Arsenate reductase and an antibody Fv: residue changes at a modelled interface

The target is arsenate reductase from Rhodocytophaga, possibly a single domain of it.

Target sequence: MDFNKDTVLIIYKGNSRSDKEGYGYASALKPHVHDIDVTKEPLTSTQIKEIADKLGVDVEALVDKESDIYKEEYTGMSFDASNWLNILSQKPGLLRTPIIFDGENGHIFESGRDVIKYGTTQKGM

Starting antibody Fv, heavy and light variable domains: VH: EVQLQESGPSLVKPSQTLSLTCSVTGDSIDYAAWNWIRKFPGNKLEYMGYINLFGRAFYNPSLKSRISITRDTSKNQYYLQLNSVTTEDTATYYCARTEHLEYKRYWGQGTTLTVSS VL: DVLMTQTPLSLPVSLGDQASISCRSSQSLSALLDNTYYEWYLQKPGQSPKLLIYKVSFRSSGVPDRFSGSGSGTDFTLKISRVEAEDLGVYYCFQRSSSFITFGAGTKLELK

Structure prediction before any mutation:
């Protein structure tokens, strides 16, 4: 048994009903469930950078531009990656969630329902 | 409320196959994942294996050559089979469900199985 | 496999004592993003194990604040600030951070 192949990492907001639906599904896939509730354990800038790197995306792709916070405070603003890392570490509500890694393969989902749709279409993600 | 109950023989002879059933009520087994755990004399616990919501099983490497976990969703049951048993397999066997989101743990009462000639 | 070495194996106490149980892993339990998936369980006679502490230091729902967990890397500790009769039983450390899931051998907390 390879530990990475038998692990699911779930990054989610514990106050989000939508994220918790996706969590419920993802957590029943493999025996090693690793989870981070960003509302209880805010991510550091280093951790957010690591997530972006493992997803193969720019840090700005982790920003939820549909959130009320973004629309009210950040629309039309341009920041470099360092600034976005700092902002995301201080305001977990701006992070796109849920983010799920099935072993090495990671995805950003728009909702917990999208996790379930993806999983049932792919028959086990 | 989810409830789990183990059933099967209390005595098995060496070299035979141990077979146990976990009967689940209060939820459907094809929406969750399910565990087998055993407790040896002397209180040591061993996690034996896991069957996921799609019926794929994952096993403790120390048992992989001897263990099989399967399910029957129409009966809402899942099963443990352990081949080529020895007296060292004498233990109390638990079926269990771990729910990580709410940190809930659901265990059966356990069934004691003795391996003896 | 990760070996979980739990000490002591037997811990006699008087009610009201402070108790401390140690668990050492054979390798670091830090996982991706510097998280550690480490738990403490209590099993009372005739009952199934019950979760006390998850992710090293978070108390499970309904667990009194006299229980606290700490540690990092390979060394982890459970402390009980004032032992009560309901705390007697066998305590297990548990990891789901690295390699296959493993338990410690247990510590029996019992009256002197």
């Amino acid at each position: 048994m390879d530990f990475n192949k038998d692990t699911v990492l779930i990054i989610y907001k514990g106050n989000s009903r939508s994220d918790k639906e996706g969590y419920g599904y993802a957590s029943a896939l493999k025996p090693h469930v690793h989870d981070i509730d960003v509302t209880k354990e805010p991510l550091t800038s280093t951790q957010i950078k690591e997530i972006a790197d493992k997803l193969g995306v720019d840090v700005e792709a982790l920003v939820d531009k549909e959130s009320d916070i973004y629309k009210e405070e950040y629309t039309g603003m341009s920041f470099d990656a360092s600034n976005w890392l700092n902002i995301l570490s201080q305001k977990p509500g701006l992070l796109r969630t849920p983010i799920i890694f099935d072993g090495e393969n990671g995805h950003i989902f728009e909702s917990g329902r999208d996790v379930i749709k993806y999983g049932t279409t792919q028959k086990g993600m | 409320e989810v409830q789990l109950q183990e059933s099967g023989p209390s005595l098995v002879k060496p070299s035979q196959t141990l077979s146990l059933t976990c009967s689940v009520t209060g939820d459907s087994i094809d929406y969750a994942a399910w565990n087998w755990i055993r407790k040896f004399p002397g209180n040591k616990l061993e996690y034996m294996g896991y069957i996921n919501l799609f019926g794929r099983a994952f096993y403790n490497p120390s048992l992989k050559s001897r263990i099989s976990i399967t399910r029957d969703t129409s009966k809402n049951q899942y099963y443990l089979q352990l081949n080529s048993v020895t007296t060292e397999d004498t233990a109390t066997y638990y079926c269990a469900r771990t729910e990580h989101l709410e940190y809930k743990r659901y265990w059966g009462q356990g069934t004691t199985l003795t391996v003896s000639s | 496999d990760v070996l979980m070495t739990q000490t002591p194996l037997s811990l006699p106490v008087s009610l009201g004592d402070q108790a401390s149980i140690s668990c050492r892993s054979s390798q670091s339990l830090s996982a991706l993003l510097d998280n550690t998936y480490y738990e403490w369980y209590l099993q009372k006679p005739g009952q199934s194990p019950k979760l006390l502490i998850y992710k090293v230091s978070f108390r499970s729902s309904g667990v009194p604040d006299r229980f606290s967990g700490s540690g990092s890397g390979t060394d982890f500790t459970l402390k009980i600030s004032r032992v009560e009769a309901e705390d007697l039983g066998v305590y297990y450390c548990f990891q789901r951070s690295s390699s296959f899931i493993t338990f410690g051998a247990g510590t029996k907390l019992e009256l002197k």

Nothing here was tested in the laboratory: the structures and the effects on binding are all model predictions. Residues are numbered sequentially along each chain; binder residues carry the prefix H: or L:, and target residues carry none.

The first candidate is L:L32E, in CDR-L1. In the starting design, the leucine lies against target L9 and K54. The replacement is computed to be favorable, and E32 becomes part of the current lead. The glutamate still rests on L9, but now also reaches M1, F3 and H34, and its side chain hydrogen-bonds to H34. A likely reason is that an acidic side chain can pair with a histidine, which leucine cannot do.

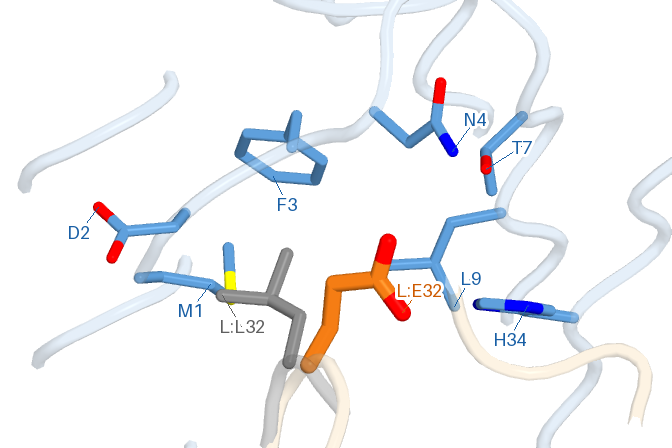
Close-up of L:L32E, with the old side chain in gray, the new one in orange and target residues, including M1, L9 and H34, in blue. Dashes in these pictures mark polar contacts in a single prediction; the text goes by what most predictions agree on, which may be fewer bonds.

Next comes H:H100R, in CDR-H3, where the histidine sits against target Y23 and V33. The calculation strongly disfavors this one, and the current lead stays as it was. The arginine keeps Y23, loses V33, and gains S27, including a side-chain hydrogen bond to that residue's backbone. Around it, H:Y50 gives up its own bond to S27, and backbone hydrogen bonds from H:L101 to Y23 and from L:R96 to H32 disappear. The longer side chain probably disturbs its neighbors more than its new contacts repay.

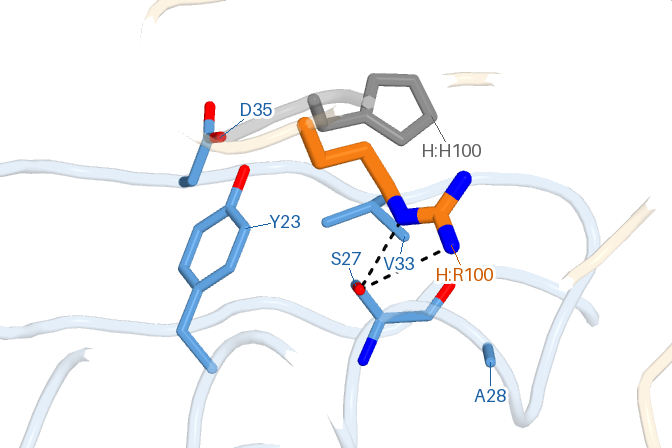
Close-up of H:H100R near target Y23, S27 and V33.

The same position is then given a large aromatic residue, H:H100W, again replacing the histidine that touches Y23 and V33. This is computed to be unfavorable, and the lead is unchanged. The tryptophan keeps both contacts and adds S27, while H:Y103 gains a hydrogen bond to D35, but H:F58 loses its contact with K30. More contact at position 100 is therefore not enough; the bulk of the side chain may be what costs the design.

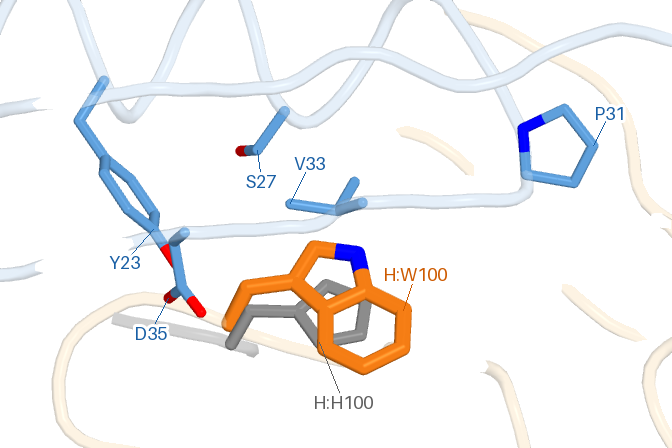
Close-up of H:H100W near target Y23, S27 and V33.

H:F58I moves to CDR-H2, where the phenylalanine covers target D6, K30 and P31. The replacement is disfavored by the calculation, and F58 stays. Isoleucine touches only P31, and two backbone hydrogen bonds elsewhere are lost, from H:L53 to A28 and from L:R96 to H32. The smaller side chain, without a flat ring, probably covers too little of this patch.

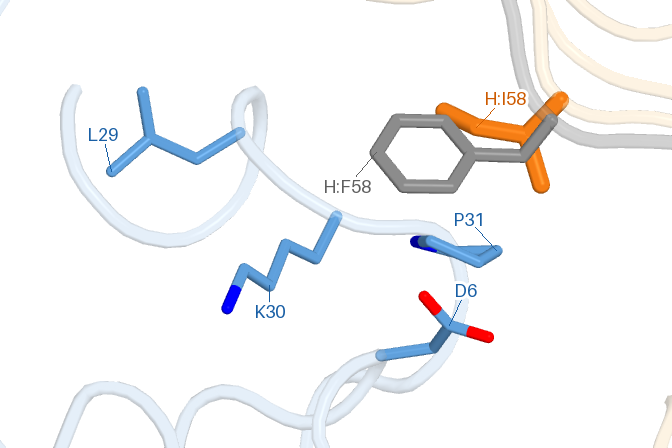
Close-up of H:F58I near target D6, K30 and P31.

The next candidate pairs two light-chain replacements, L:Y37S in CDR-L1 and L:R96K in CDR-L3. The tyrosine rests on target H34 and its side chain hydrogen-bonds to the backbone of D35. The arginine uses its backbone to bond with H32 and H34, and its side chain to bond with the backbone of V33. Together the changes are computed to be strongly unfavorable, and neither is kept. The model cannot place this variant reliably, so there are no new contacts to interpret. Serine is too short to stand in for tyrosine, which may matter, but the two effects cannot be separated.

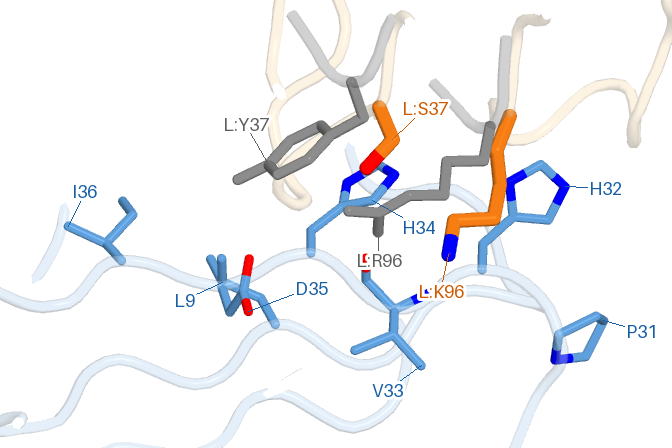
Close-up of L:Y37S and L:R96K, laid onto the earlier design's pose, near target H32, V33, H34 and D35.

H:A33L and L:R96T are combined next. The alanine, in CDR-H1, touches target A28; the arginine makes the same three hydrogen bonds to H32, V33 and H34. The calculation finds the pair roughly neutral, so the current lead remains. The leucine spreads over A28, K30 and P31, while T96 keeps only a backbone bond to H32. The modelled pose also shifts: H:Y31 reaches Y25 and I116, H:F54 trades Y25 for I116, and H:Y50 loses its bonds to S27 and K30. The larger nonpolar contact of L33 may offset some of what the shorter threonine gives up.

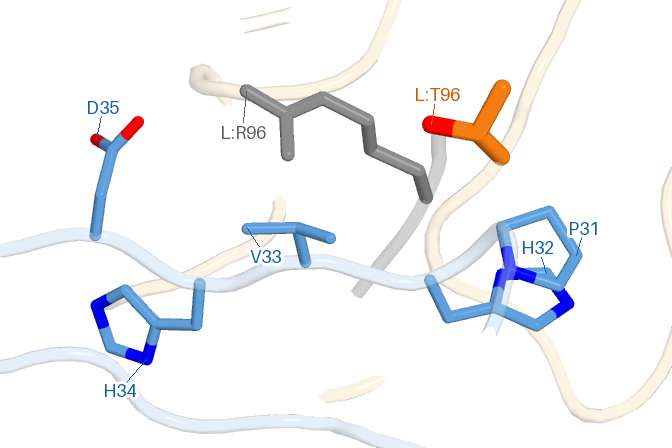
Close-up of L:R96T, from the candidate that also carries H:A33L, near target H32, V33 and H34.

H:F54W enlarges an aromatic residue in CDR-H2. The phenylalanine lies against target Y25 and L29. The larger ring system is computed to be unfavorable, and F54 is retained. In the model, the tryptophan leaves both residues and rests on G119 instead. It is probably too big for the place the phenylalanine occupies.

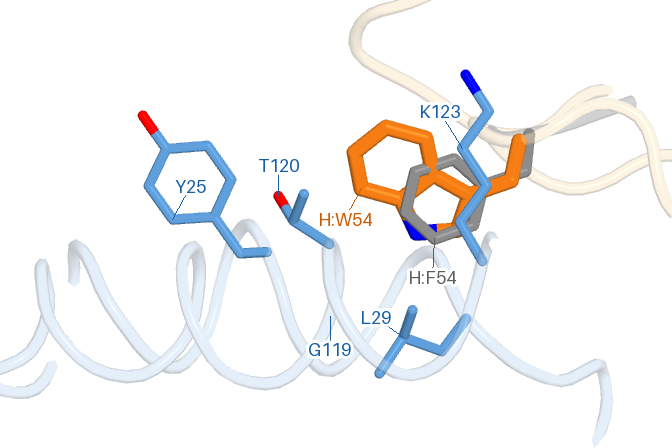
Close-up of H:F54W near target Y25, L29 and G119.

L:R96T now appears alone, again replacing the arginine that bonds to H32, V33 and H34. By itself it is strongly disfavored by the calculation, and the lead does not change. The threonine makes only slight contact with H32, and the pose shifts. H:F54 swaps Y25 for G119, H:H100 gains S27, H:L101 loses its backbone bond to Y23, and L:E32 loses M1. Threonine is shorter and uncharged, so it likely cannot replace the arginine's reach to the V33 backbone. The contrast with the previous pairing suggests that H:A33L compensates for much of this predicted loss.

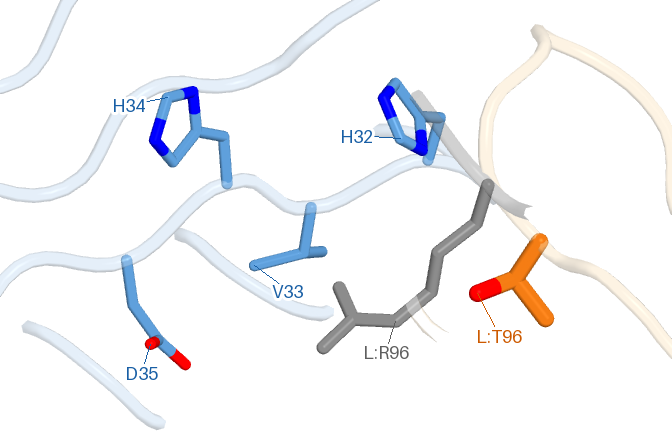
Close-up of L:R96T as a single replacement near target H32, V33 and H34.

Two CDR-L1 replacements follow together, L:E32N and L:N35Q. E32 touches target M1, F3, L9 and H34 and hydrogen-bonds to H34; N35 rests on I36. The pair is computed to be favorable, and both N32 and Q35 are carried forward in the current lead. N32 keeps M1, L9 and the bond to H34, gives up F3, and adds a side-chain bond to the backbone of D2. Q35 still lies on I36. The extra hydrogen bond from the neutral amide of N32 may help, but neither change was tried alone, so the gain belongs to the pair.

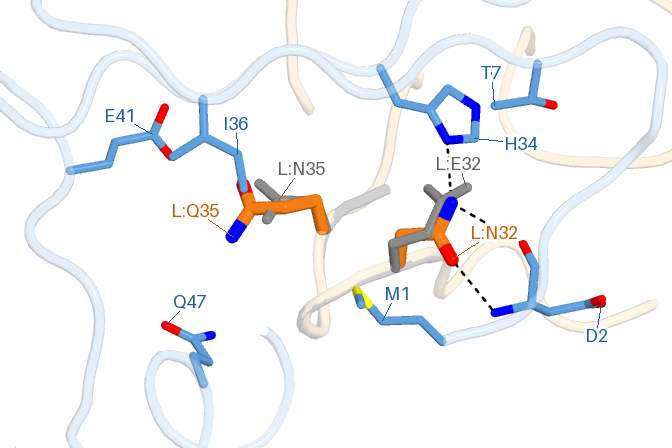
Close-up of L:E32N and L:N35Q near target M1, D2, H34 and I36.

H:R56L, in CDR-H2, is combined with L:D34G, in CDR-L1. R56 has no lasting contact with the target, and D34 only grazes Q47. The combination is disfavored by the calculation, and neither change is kept. Afterward neither residue has a steady contact, so the contacts do not explain the result.

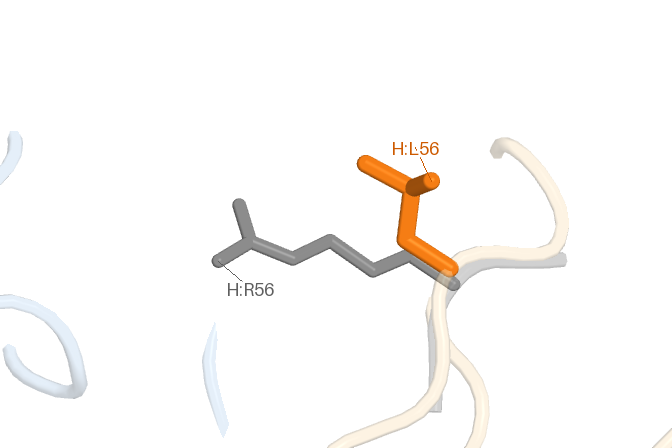
Close-up of H:R56L, with no target residue close enough to be drawn.

H:R56L returns with a different partner, H:Y103R in CDR-H3. R56 again has no steady contact, and Y103 makes only marginal contact with target D35. The calculation sees almost no change, and the lead stands. L56 still touches nothing steadily, while R103 forms a salt bridge with D35, as opposite charges allow. That attraction may be balanced by the loss of the tyrosine ring.

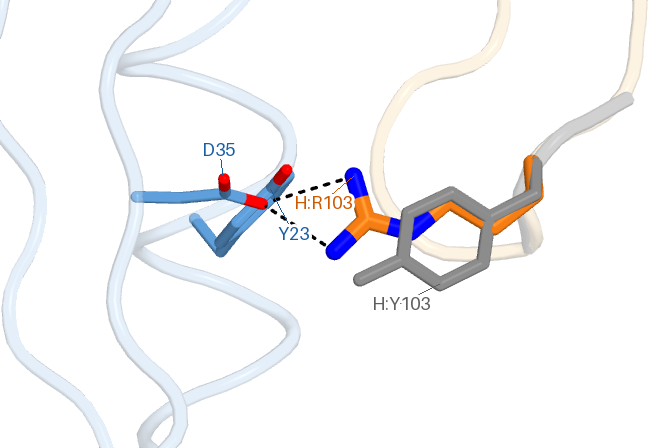
Close-up of H:Y103R, from the candidate that also carries H:R56L, near target Y23 and D35.

Two replacements already seen are now joined, H:H100R and L:R96T. H100 touches Y23 and V33, and R96 makes its hydrogen bonds to H32, V33 and H34. The pair is computed to be unfavorable and is not adopted. R100 now touches Y23, S27 and V33, with a side-chain bond to the V33 backbone, while T96 keeps the backbone bonds to H32 and H34. H:L101, however, loses Y12. A bulky arginine may again unsettle its surroundings, though this pair cannot show which replacement costs more.

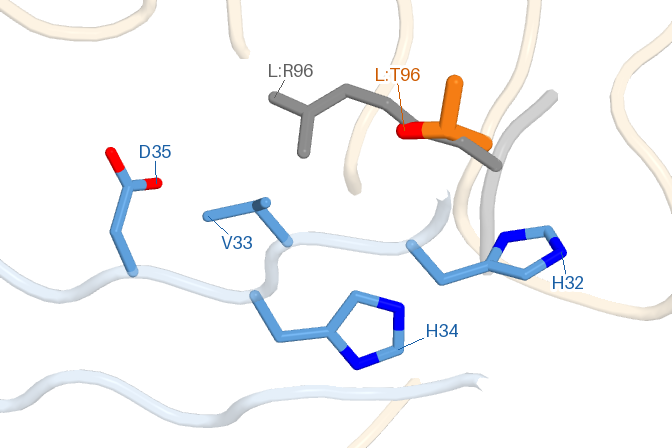
Close-up of L:R96T, from the candidate that also carries H:H100R, near target H32, V33 and H34.

H:H100R appears once more, this time with L:N32F. H100 touches Y23 and V33; N32 touches M1 and L9 and hydrogen-bonds to H34 and the D2 backbone. The calculation disfavors the pair, and the current lead holds. R100 now touches only G24. F32 lies against F3, L9, E50 and K54 but loses both hydrogen bonds, and L:L33 loses M1. L:K55 gains contact with E41, and L:R96 gains a salt bridge with D35. Phenylalanine's side chain cannot make the hydrogen bonds that asparagine made, a plausible part of the cost, but the two effects remain mixed.

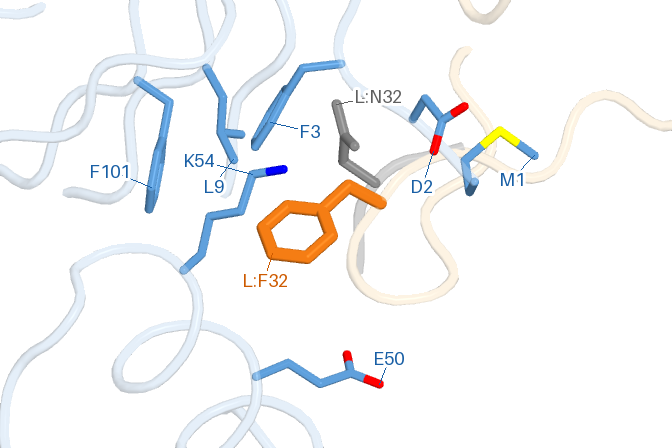
Close-up of L:N32F near target M1, D2, F3, L9, E50 and K54.

L:L33D places a charge in CDR-L1. The leucine sits among target M1, I11, I36, Q47 and I51, and its backbone bonds to Q47. The replacement is computed to be strongly unfavorable, and L33 stays. The model gives no dependable placement for the variant, so its contacts cannot be read. A negative charge is likely a poor match for a largely nonpolar pocket.

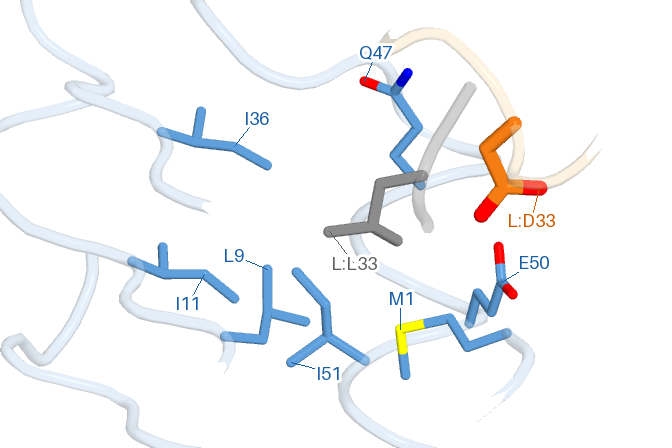
Close-up of L:L33D, laid onto the earlier design's pose, near target M1, I11, I36, Q47 and I51.

L:L33A is then paired with L:S97R, in CDR-L3. L33 fills the same nonpolar site, while S97 only brushes H32 and H34. This candidate is strongly disfavored by the calculation, and the lead is unchanged. Again the predicted placement is too uncertain to interpret. Alanine would fill much less of the pocket than leucine, a likely contributor, but the arginine's share is unknown.

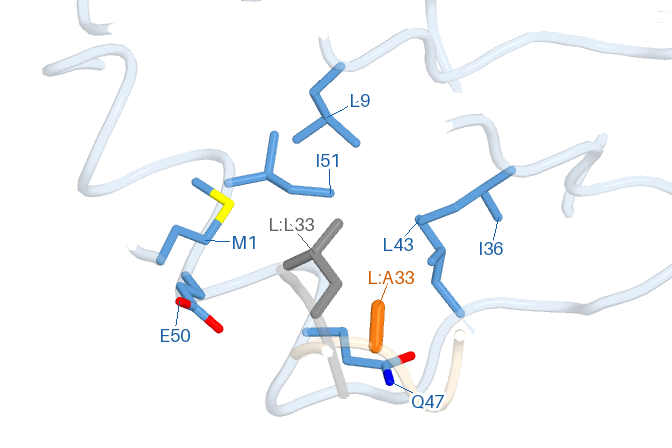
Close-up of L:L33A, laid onto the earlier design's pose, near target M1, I36, Q47 and I51.

H:Y103R is also modelled alone, replacing the tyrosine that has only marginal contact with D35. It is computed to be neutral, and the lead keeps Y103. The arginine forms the same salt bridge with D35, apparently without net predicted benefit. Read with the earlier pairing, this suggests that H:R56L also costs little.

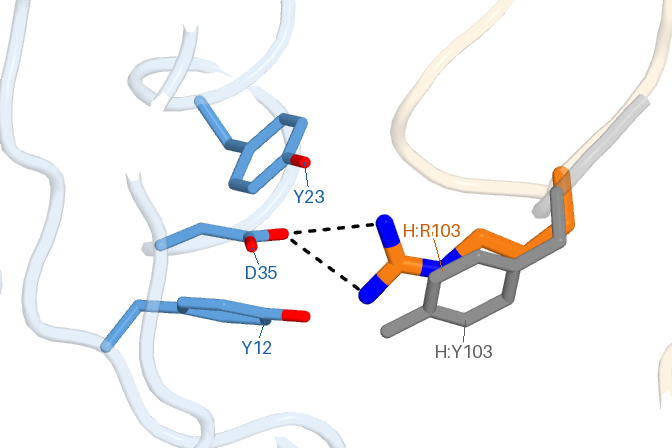
Close-up of H:Y103R near target Y12, Y23 and D35.

The overall best is the candidate that introduced L:E32N and L:N35Q. It differs from the starting design only at L:N32 and L:Q35, and is predicted to be better than that start, with moderate confidence in its interface.

Final design, heavy and light variable domains: VH: EVQLQESGPSLVKPSQTLSLTCSVTGDSIDYAAWNWIRKFPGNKLEYMGYINLFGRAFYNPSLKSRISITRDTSKNQYYLQLNSVTTEDTATYYCARTEHLEYKRYWGQGTTLTVSS VL: DVLMTQTPLSLPVSLGDQASISCRSSQSLSANLDQTYYEWYLQKPGQSPKLLIYKVSFRSSGVPDRFSGSGSGTDFTLKISRVEAEDLGVYYCFQRSSSFITFGAGTKLELK

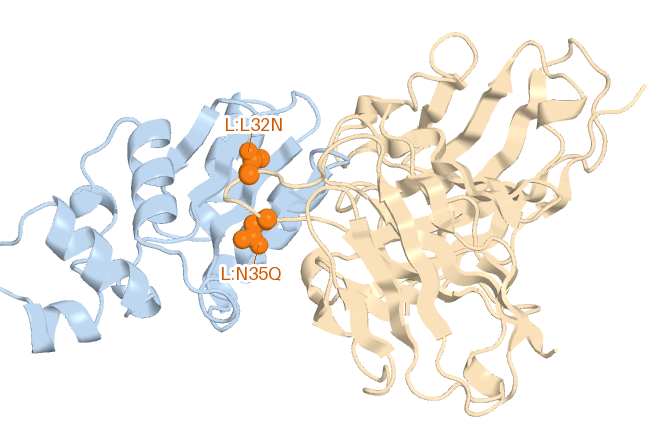
The whole final complex, with the target in pale blue, the binder in pale orange and the side chains that differ from the start as orange spheres.

Taken together, the predictions favor a binder that matches this target's mixture of nonpolar patches and exposed backbone. L:33 should carry a sizeable nonpolar side chain for the pocket around M1, I11, I36 and I51: aspartate is strongly disfavored, and alanine fares as badly, though only alongside L:S97R. Nearby, L:32 suits a polar side chain that can hydrogen-bond to H34. Glutamate improves on leucine, and asparagine does better still together with L:Q35; phenylalanine does worse, but only alongside H:H100R.

L:96 favors arginine, which bonds to the V33 backbone. Threonine alone is costly, though H:A33L appears to offset that. L:Y37 may matter too, but it was changed only together with L:R96. On the heavy chain, H:54 and H:58 favor phenylalanine, since a larger ring at 54 and a smaller aliphatic at 58 both lose ground. H:100 favors histidine over arginine or tryptophan, even when these make new contacts.

H:103 tolerates arginine, and H:56 probably tolerates leucine, so neither looks like a main source of predicted affinity. The choices to avoid are charge or lost volume in the L:33 pocket, excess bulk at H:54 and H:100, and a shortened side chain at L:96 without compensation elsewhere. A new contact, even a salt bridge, is no guarantee of a better predicted binder.